# Fitting an antibody to a plant protease inhibitor

How does an antibody grip a small protein whose surface mixes greasy side chains with charges and exposed backbone? Burying hydrocarbon is favourable, but any polar group covered along with it loses water and needs a new partner. This is the problem posed by the Glu S. griseus protease inhibitor of flowering plants, shown here as a sequence that may be one domain of the protein.

Target: MTDVCSDTGKSSWPELVGISGEVAVQIIVRENPKVRSTIVKEGMMVTMDFRCDRVRVWVDKYGIVKDIPQIG

Starting antibody Fv: VH: QVQLKESGPGLVAPSQSLSITCTVSGFSDDDGYINWIRQPPGKGLEWLGMIITDDKAVYNSALKSRLSITKDNSKSQVFLKMNSLQTDDTARYYCARLEIESVYDYYLGYWGQGTLVTVSA VL: DIQMTQTTSSLSASLGDRVTISCRASHDIYNLLNWYQQKPDGTLKLLIYYTSNLYSGVPSRFSGSGSGTDYSLTISNLEQEDVATYFCQQYLNTPRTFGGGTKLEIK

Predicted complex (target, then binder):
């Protein structure tokens, strides 16, 4: 099944759960240069839209990735 | 004064469950990200998982279906539970605290002494 | 999962020797690699973090190097207290995986 963003390359990074969000952002952009990636801290409000060029990295209070980073 | 100490059952029968406690003391802030690692006799180290938040952990996918890592903040204790034990689960089990010093400086800086668990009839 | 391979499981050397322990990752790990020492009594401690940084209190005869998939730990001027098993560990992603270990003995 092709996803909505069929020309974006790698779209999900389940292997990054449990590492530093700062490191995760760097890896994501290196592995898929077509996306921008940002840290989203626990409790932050974010827009509910969908983007093919964005990967949000949700972190806990110490900056550890707590959810699978993915395009959206 | 910083100490991690594992406490486990020693001997467990096959098909039973393992419960090991890591008691954490001496840290001024919080107990940190406690990891579980095991080592079968004569073999290497296998990472089992890490507590992330009070009730969320990340697990080694090869063992995920049998593992549960939980925490009791009031006692500074982290618990490892493993179900459906077999003889090849015989190992020394360690808890260790992940230290995060900077963006790239991540390591298991404090280790417990390890506790031997033998799975035998 | 990222596999870490230490092809030499056992190494024997003389006091004063220089030894090198190799570690290979199945994928580029971008220098996110640590080295741990396990003494014969089972005690584990960190030696080297982020490929080449010496942890506080570790003798300067230990050093680390590498990049990409290939990494190494070097012990110069080998001493009796260096009898131990040495493990590399990647921390790029989960699960954190260790090499199989290299046991160092003095002959």

Every structure and outcome here is computed; no binding was measured. H: and L: mark the binder's heavy and light chains, and unprefixed residues belong to the target. Numbering runs sequentially along each chain. Each mutant is compared with the parent, the best design so far. The starting antibody has no reliable placement on the target.

## Light-chain loops and CDR-H2

What is the likely effect of L:Y30F, in CDR-L1?

Prediction: Likely no real change in binding. The ring, now without its hydroxyl, rests against target R30. With no dependable parent pose, there is no earlier contact to compare. The edit is not kept.

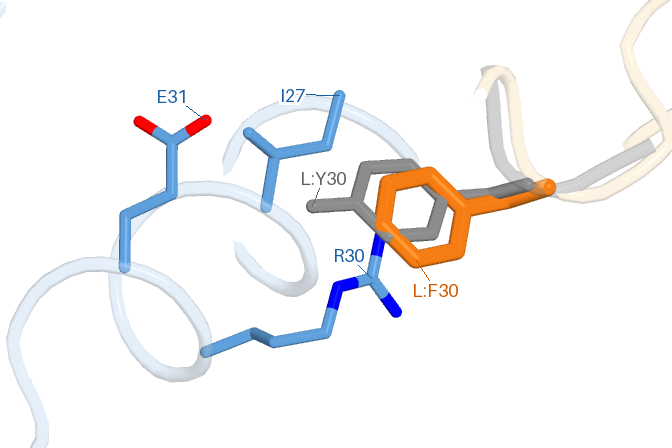
Close-up of L:Y30F with target I27, R30 and E31, showing the old side chain in gray, the new one in orange and target residues in blue. Each close-up shows one of several predicted models, with close polar atoms joined by dashes; the text follows the consensus of the predictions, so the two can differ.

Should L:R96Y, in CDR-L3, raise any concern about binding?

Prediction: Yes, binding is expected to worsen. A positive side chain becomes a neutral aromatic one, but neither design docks convincingly, so contacts cannot explain the decline. The parent stays.

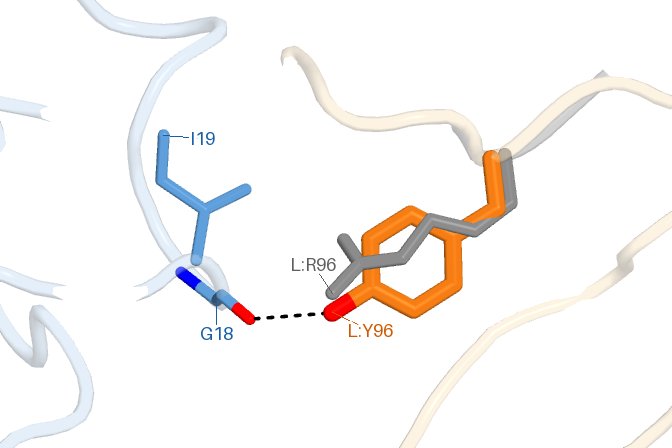
L:R96Y with target G18 and I19.

Would H:M50Y and H:I52R, together in CDR-H2, be worth keeping?

Prediction: No, modelled binding declines. Two hydrophobic side chains give way to larger, more polar ones. The pose remains uncertain, and neither edit can be blamed individually.

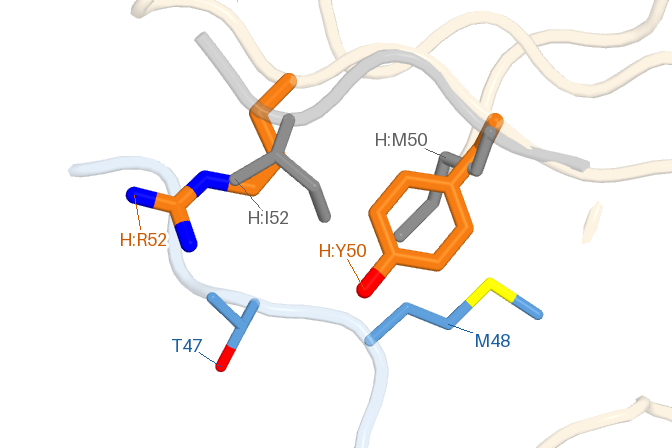
H:M50Y and H:I52R with target T47 and M48, the old binder laid onto the new pose.

Does L:N93L, in CDR-L3, leave affinity unchanged?

Prediction: No, computed affinity increases. The antibody now has a credible pose, with leucine against target E15. Glutamate has a hydrocarbon stem beneath its charged tip, which may suit leucine better than a small polar amide. This mutant becomes the parent.

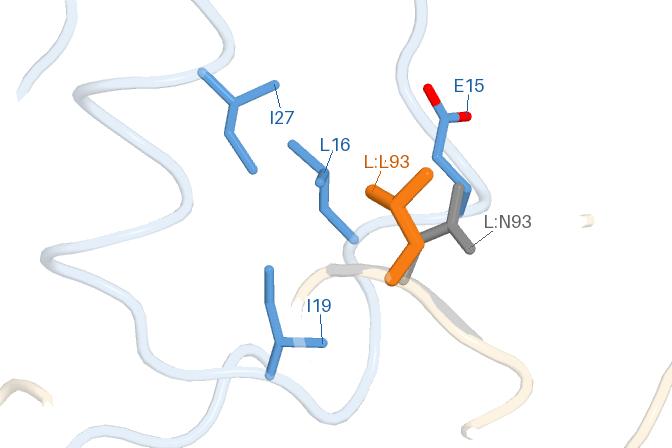
L:N93L with target E15, L16, I19 and I27.

## Around the target's strands and adjoining loops

How does H:Y33T, in CDR-H1, affect complex formation?

Prediction: It is expected to be strongly disfavoured. The parent's tyrosine hydrogen-bonds to D60 and lies against D60, Y62 and I64. With threonine, the whole pose becomes unreliable. Threonine also has a hydroxyl, but probably lacks the reach and broad face to serve this mixed patch. The tyrosine stays.

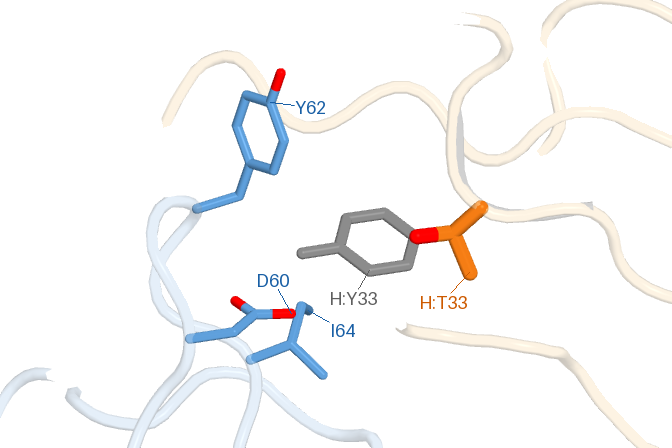
H:Y33T with target D60, Y62 and I64, the mutant laid onto the parent's pose.

Does L:Y91L, in CDR-L3, weaken or strengthen binding?

Prediction: It weakens modelled binding sharply. The tyrosine only grazes I19, yet the mutant has no dependable pose. So faint a contact does not explain the loss; the ring may instead support the surrounding binder loops. The edit is dropped.

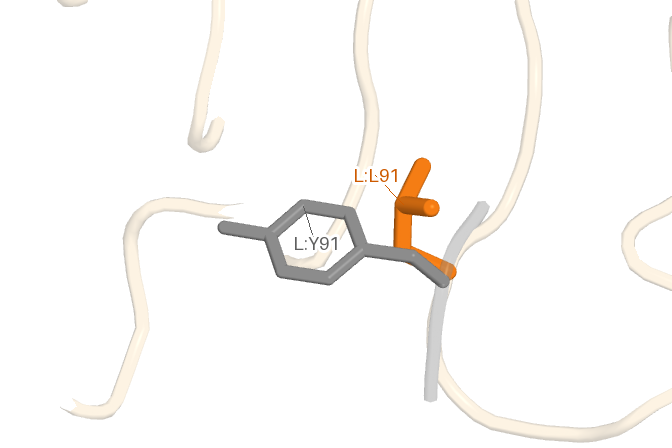
L:Y91L, with no target residue near enough to be drawn.

What is the likely effect of H:G32L, in CDR-H1?

Prediction: Likely a gain in binding. Neither residue makes lasting contact with the target. Elsewhere, the H:T53 backbone gains a hydrogen bond to D60, H:K56 settles against K66 and H:V58 against G18, while H:D30 lets go of Y62. Replacing flexible glycine with a bulky residue plausibly reshapes or steadies the loops. This mutant becomes the parent.

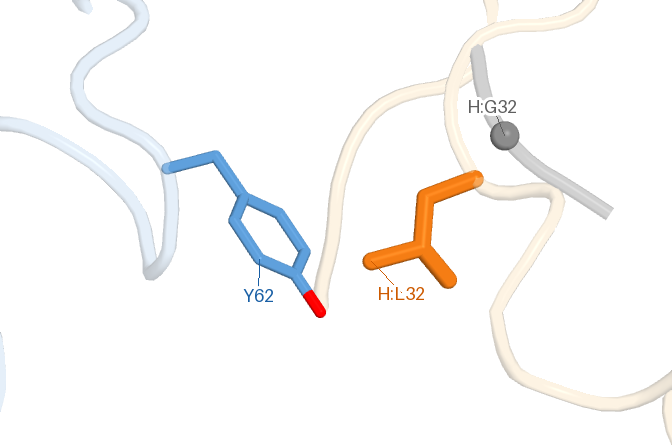
H:G32L with target Y62.

Is H:L32F, at the same position, a worry for binding?

Prediction: No, it seems to leave binding alone. Phenylalanine also stays clear of the target. H:T53 loses its hold on D60, while H:K56 gains a hydrogen bond to the K66 backbone. Either bulky residue appears to serve, and leucine is retained.

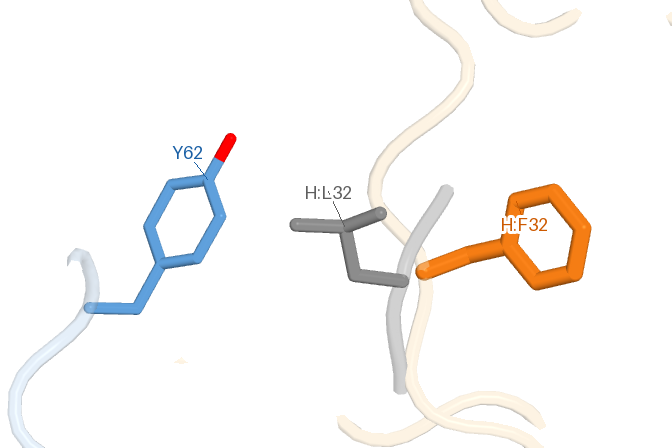
H:L32F with target Y62.

Would H:K56T, in CDR-H2, be worth adopting?

Prediction: Not especially; computed binding barely changes. Lysine lies along K66 and forms a salt bridge with D67, whereas threonine only brushes K66. H:I52 picks up contact with I64, which may compensate, or the bridge may be worth little in competition with water. Lysine stays.

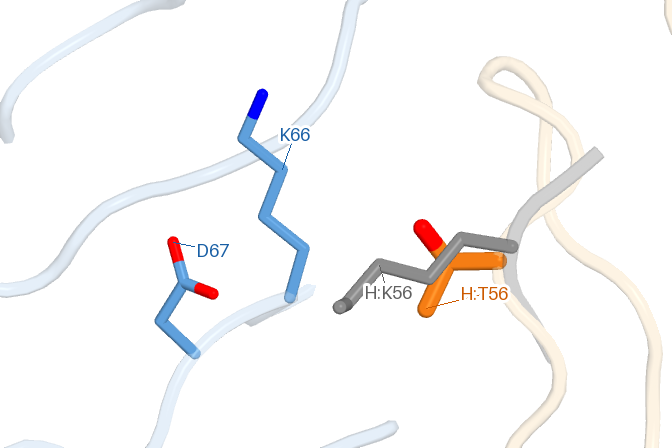
H:K56T with target K66 and D67.

## CDR-H3 and the neighbouring CDR-H2

Do H:D54S in CDR-H2 and H:Y104F in CDR-H3 leave affinity intact?

Prediction: No, modelled affinity drops. Serine removes a negative charge near target E42 and just reaches K66. Phenylalanine still covers V23 but cannot make tyrosine's hydrogen bond to Q26. H:I52 gains I64, while the H:T53 backbone bond and the H:V58 contact disappear. These losses may outweigh any relief of repulsion, though the edits cannot be separated. Neither is kept.

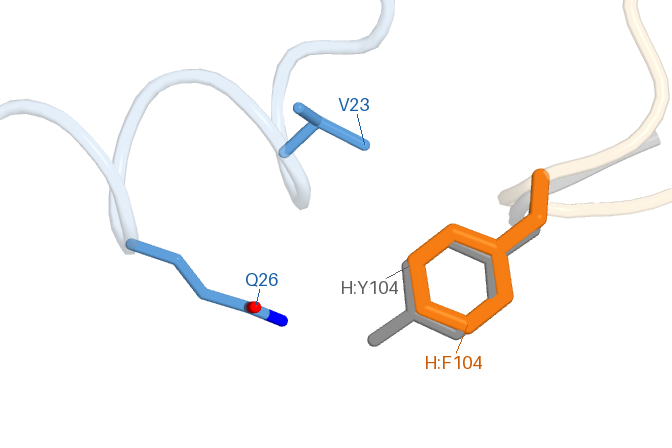
H:Y104F with target V23 and Q26.

How does H:I100Y, in CDR-H3, affect complex formation?

Prediction: It is expected to be disfavoured. Isoleucine touches only I64; tyrosine spreads across S20, Y62, G63 and I64 and hydrogen-bonds to S20. Other contacts form nearby, but H:Y104 loses V23 and Q26, and the H:T53 backbone bond breaks. The ring seems to win its contacts by disturbing the fit of its neighbours. Isoleucine stays.

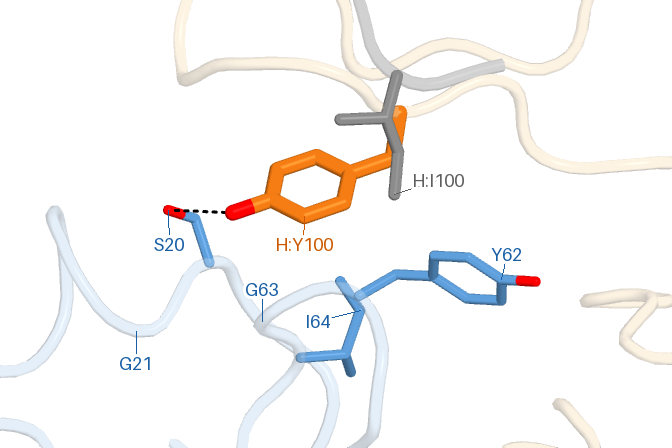
H:I100Y with target S20, G21, Y62, G63 and I64.

Does H:Y106V, also in CDR-H3, weaken or strengthen binding?

Prediction: It is expected to weaken it. Tyrosine hydrogen-bonds to S20 and rests on S20 and I64, while valine holds no steady contact. It is probably too short to span the gap, and it has no hydroxyl to offer. The parent stands.

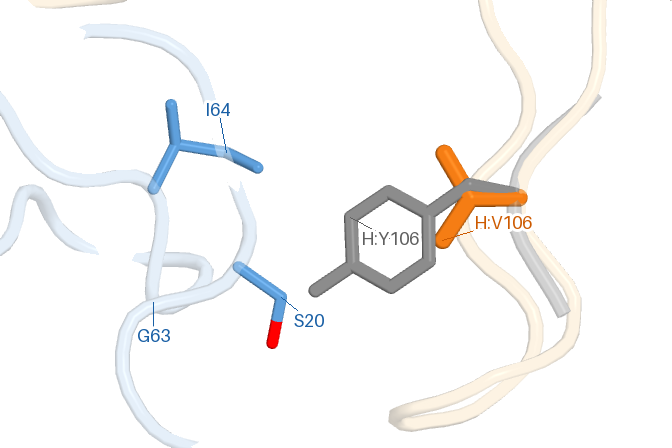
H:Y106V with target S20, G63 and I64.

What is the likely effect of H:I100L?

Prediction: Likely a loss in binding. Leucine still meets I64, but the H:T53 backbone bond to D60 and the H:V58 contact with G18 are lost. Since tyrosine also falls short, isoleucine's particular shape, branched next to the backbone, may matter more than hydrophobicity alone. It is retained.

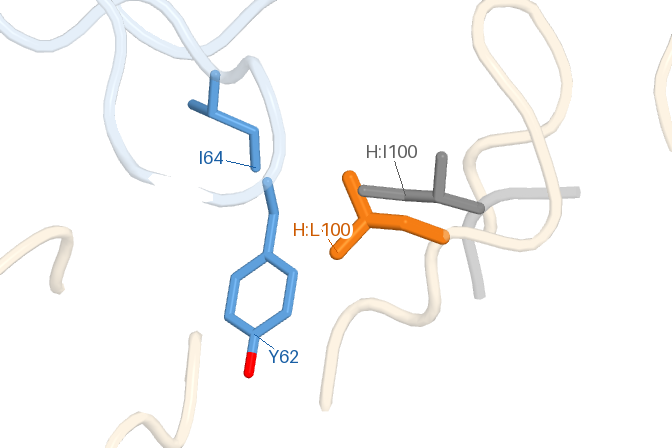
H:I100L with target Y62 and I64.

## Along the target's helical face

Should L:Y30S combined with L:Y91L raise any concern about binding?

Prediction: Yes, binding is expected to worsen greatly. Serine gives up the ring's contact with R30, and leucine loses the faint touch on I19. H:Y33 and H:T53 also lose contacts with D60, despite new bonds to the target backbone elsewhere. L:Y91L alone was very damaging in an earlier parent and could account for this, leaving serine's share unknown. Both are dropped.

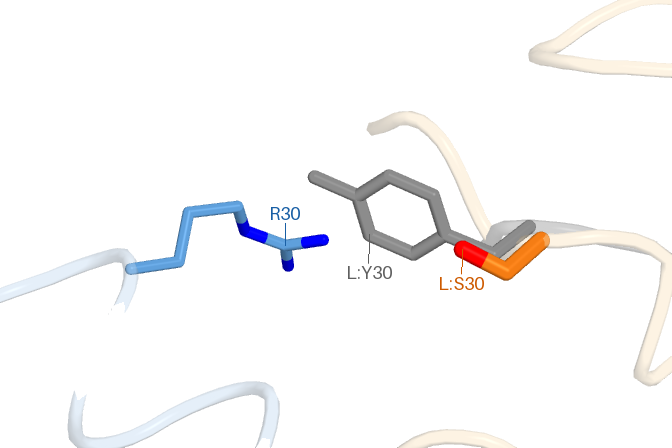
L:Y30S with target R30.

Would H:Y104F with L:L93T be worth keeping?

Prediction: No, computed binding declines. Phenylalanine touches V23 and Q26 but forfeits the hydrogen bond. Threonine still meets E15, with less hydrocarbon than leucine. L:Y30 gains I27, while heavy-chain contacts with D60 and G18 thin out. Both mutants carrying H:Y104F fare worse, which suggests a role for the hydroxyl without isolating it.

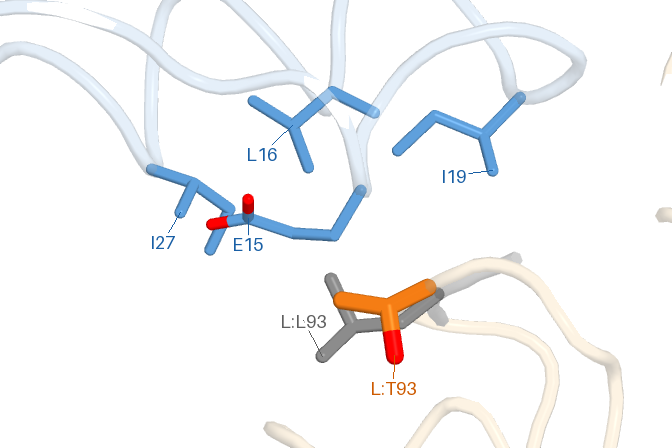
L:L93T with target E15, L16, I19 and I27.

Do H:D54W and H:Y104W leave affinity intact?

Prediction: No, modelled affinity drops steeply. H:W54 removes the charge near E42 but finds no lasting partner. H:W104 keeps V23 and loses the bond to Q26. H:T53 comes away from D60, although H:K56 bonds to the K66 backbone. The added bulk may unsettle the heavy chain's fit, but which tryptophan matters is unresolved. The parent stays.

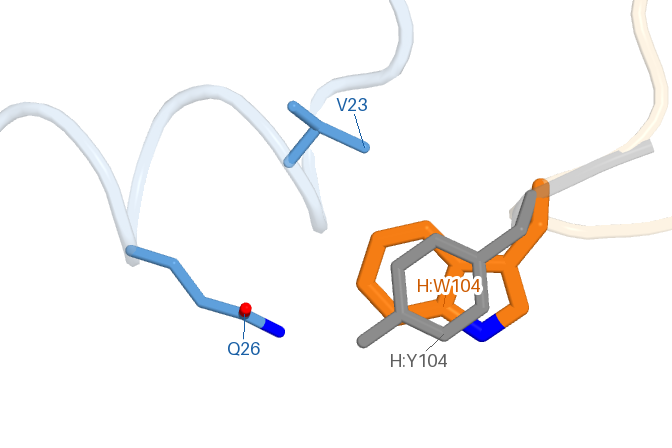
H:Y104W with target V23 and Q26.

How does L:L93Y affect complex formation?

Prediction: It is expected to be essentially unaffected. Tyrosine keeps E15, reaches L16 and hydrogen-bonds to E31. L:Y30 gains I27, while H:K56 slips off K66. The extra reach brings no net benefit, suggesting that a sizeable nonpolar surface is the main requirement here. Leucine stays.

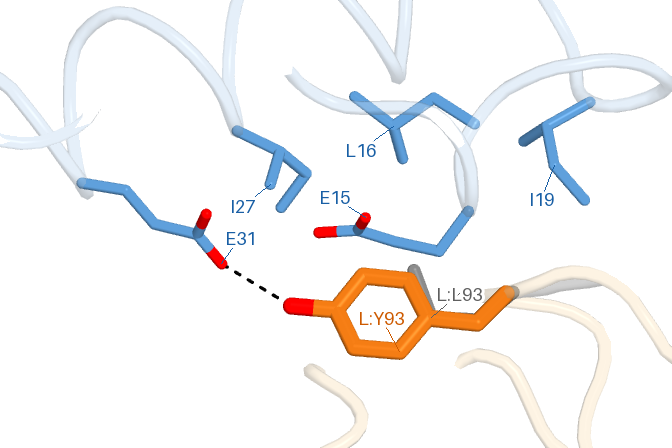
L:L93Y with target E15, L16, I19, I27 and E31.

Do L:Y30F and L:R96Y together weaken or strengthen binding?

Prediction: They strengthen modelled binding. Phenylalanine keeps the contact with R30, and tyrosine takes over arginine's hydrogen bond to the G18 backbone. H:M50 and H:I52 close onto I64, and L:T94 bonds to the E15 backbone. The H:T53 backbone bond is lost, so it is evidently dispensable.

In the starting antibody, L:Y30F alone was neutral and L:R96Y alone unfavourable. Their benefit may depend on each other or on the pose established since, and neither earns sole credit. Both are kept.

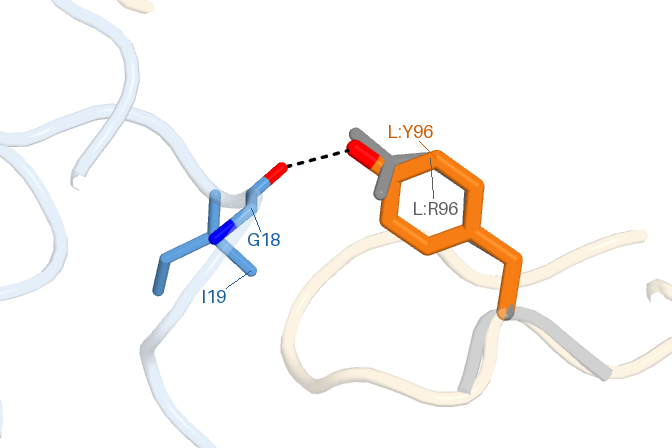
L:R96Y with target G18 and I19.

## What this target wants

The best design carries H:G32L, L:Y30F, L:N93L and L:R96Y. It is predicted to bind far better than the start, with moderate confidence in the interface.

Final antibody Fv: VH: QVQLKESGPGLVAPSQSLSITCTVSGFSDDDLYINWIRQPPGKGLEWLGMIITDDKAVYNSALKSRLSITKDNSKSQVFLKMNSLQTDDTARYYCARLEIESVYDYYLGYWGQGTLVTVSA VL: DIQMTQTTSSLSASLGDRVTISCRASHDIFNLLNWYQQKPDGTLKLLIYYTSNLYSGVPSRFSGSGSGTDYSLTISNLEQEDVATYFCQQYLLTPYTFGGGTKLEIK

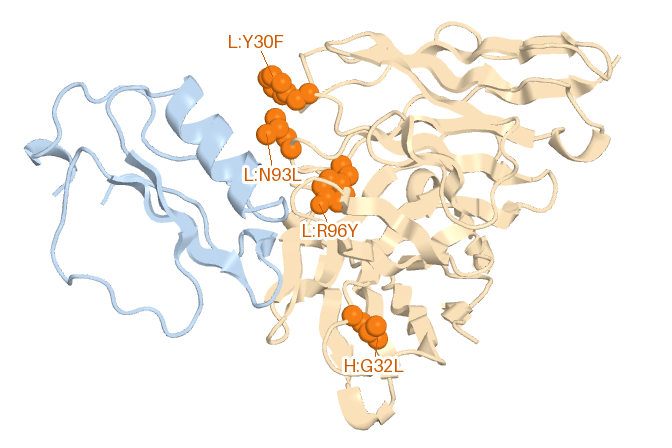
The final complex, with the target in pale blue, the binder in pale orange and side chains that differ from the start as orange spheres.

The predictions favour a hydrophobic cluster around target I64, built from H:Y33, H:M50, H:I52, H:I100 and H:Y106. Tyrosine suits H:33, where its ring packs and its hydroxyl reaches D60, and H:106, where it spans S20 and I64. H:100 does best as isoleucine. H:Y104 covers V23 and bonds to Q26, though it was never changed alone.

For the light chain, the models favour leucine or tyrosine at L:93 against E15, a ring at L:30 against R30, and hydrogen bonds from L:T94 and L:Y96 to the target backbone at E15, V17 and G18. Residues with little or no contact matter too: H:32 prefers a bulky hydrophobe to glycine, and L:91 prefers tyrosine to leucine. Salt bridges join H:D31 to K61 and H:K56 to D67, but the latter appears optional.

The predictions argue against shrinking H:Y33, H:Y106 or L:Y91, reshaping H:I100, or placing tryptophans at both H:54 and H:104. They also warn against judging an edit by its own new contacts, since its neighbours may lose more than it gains.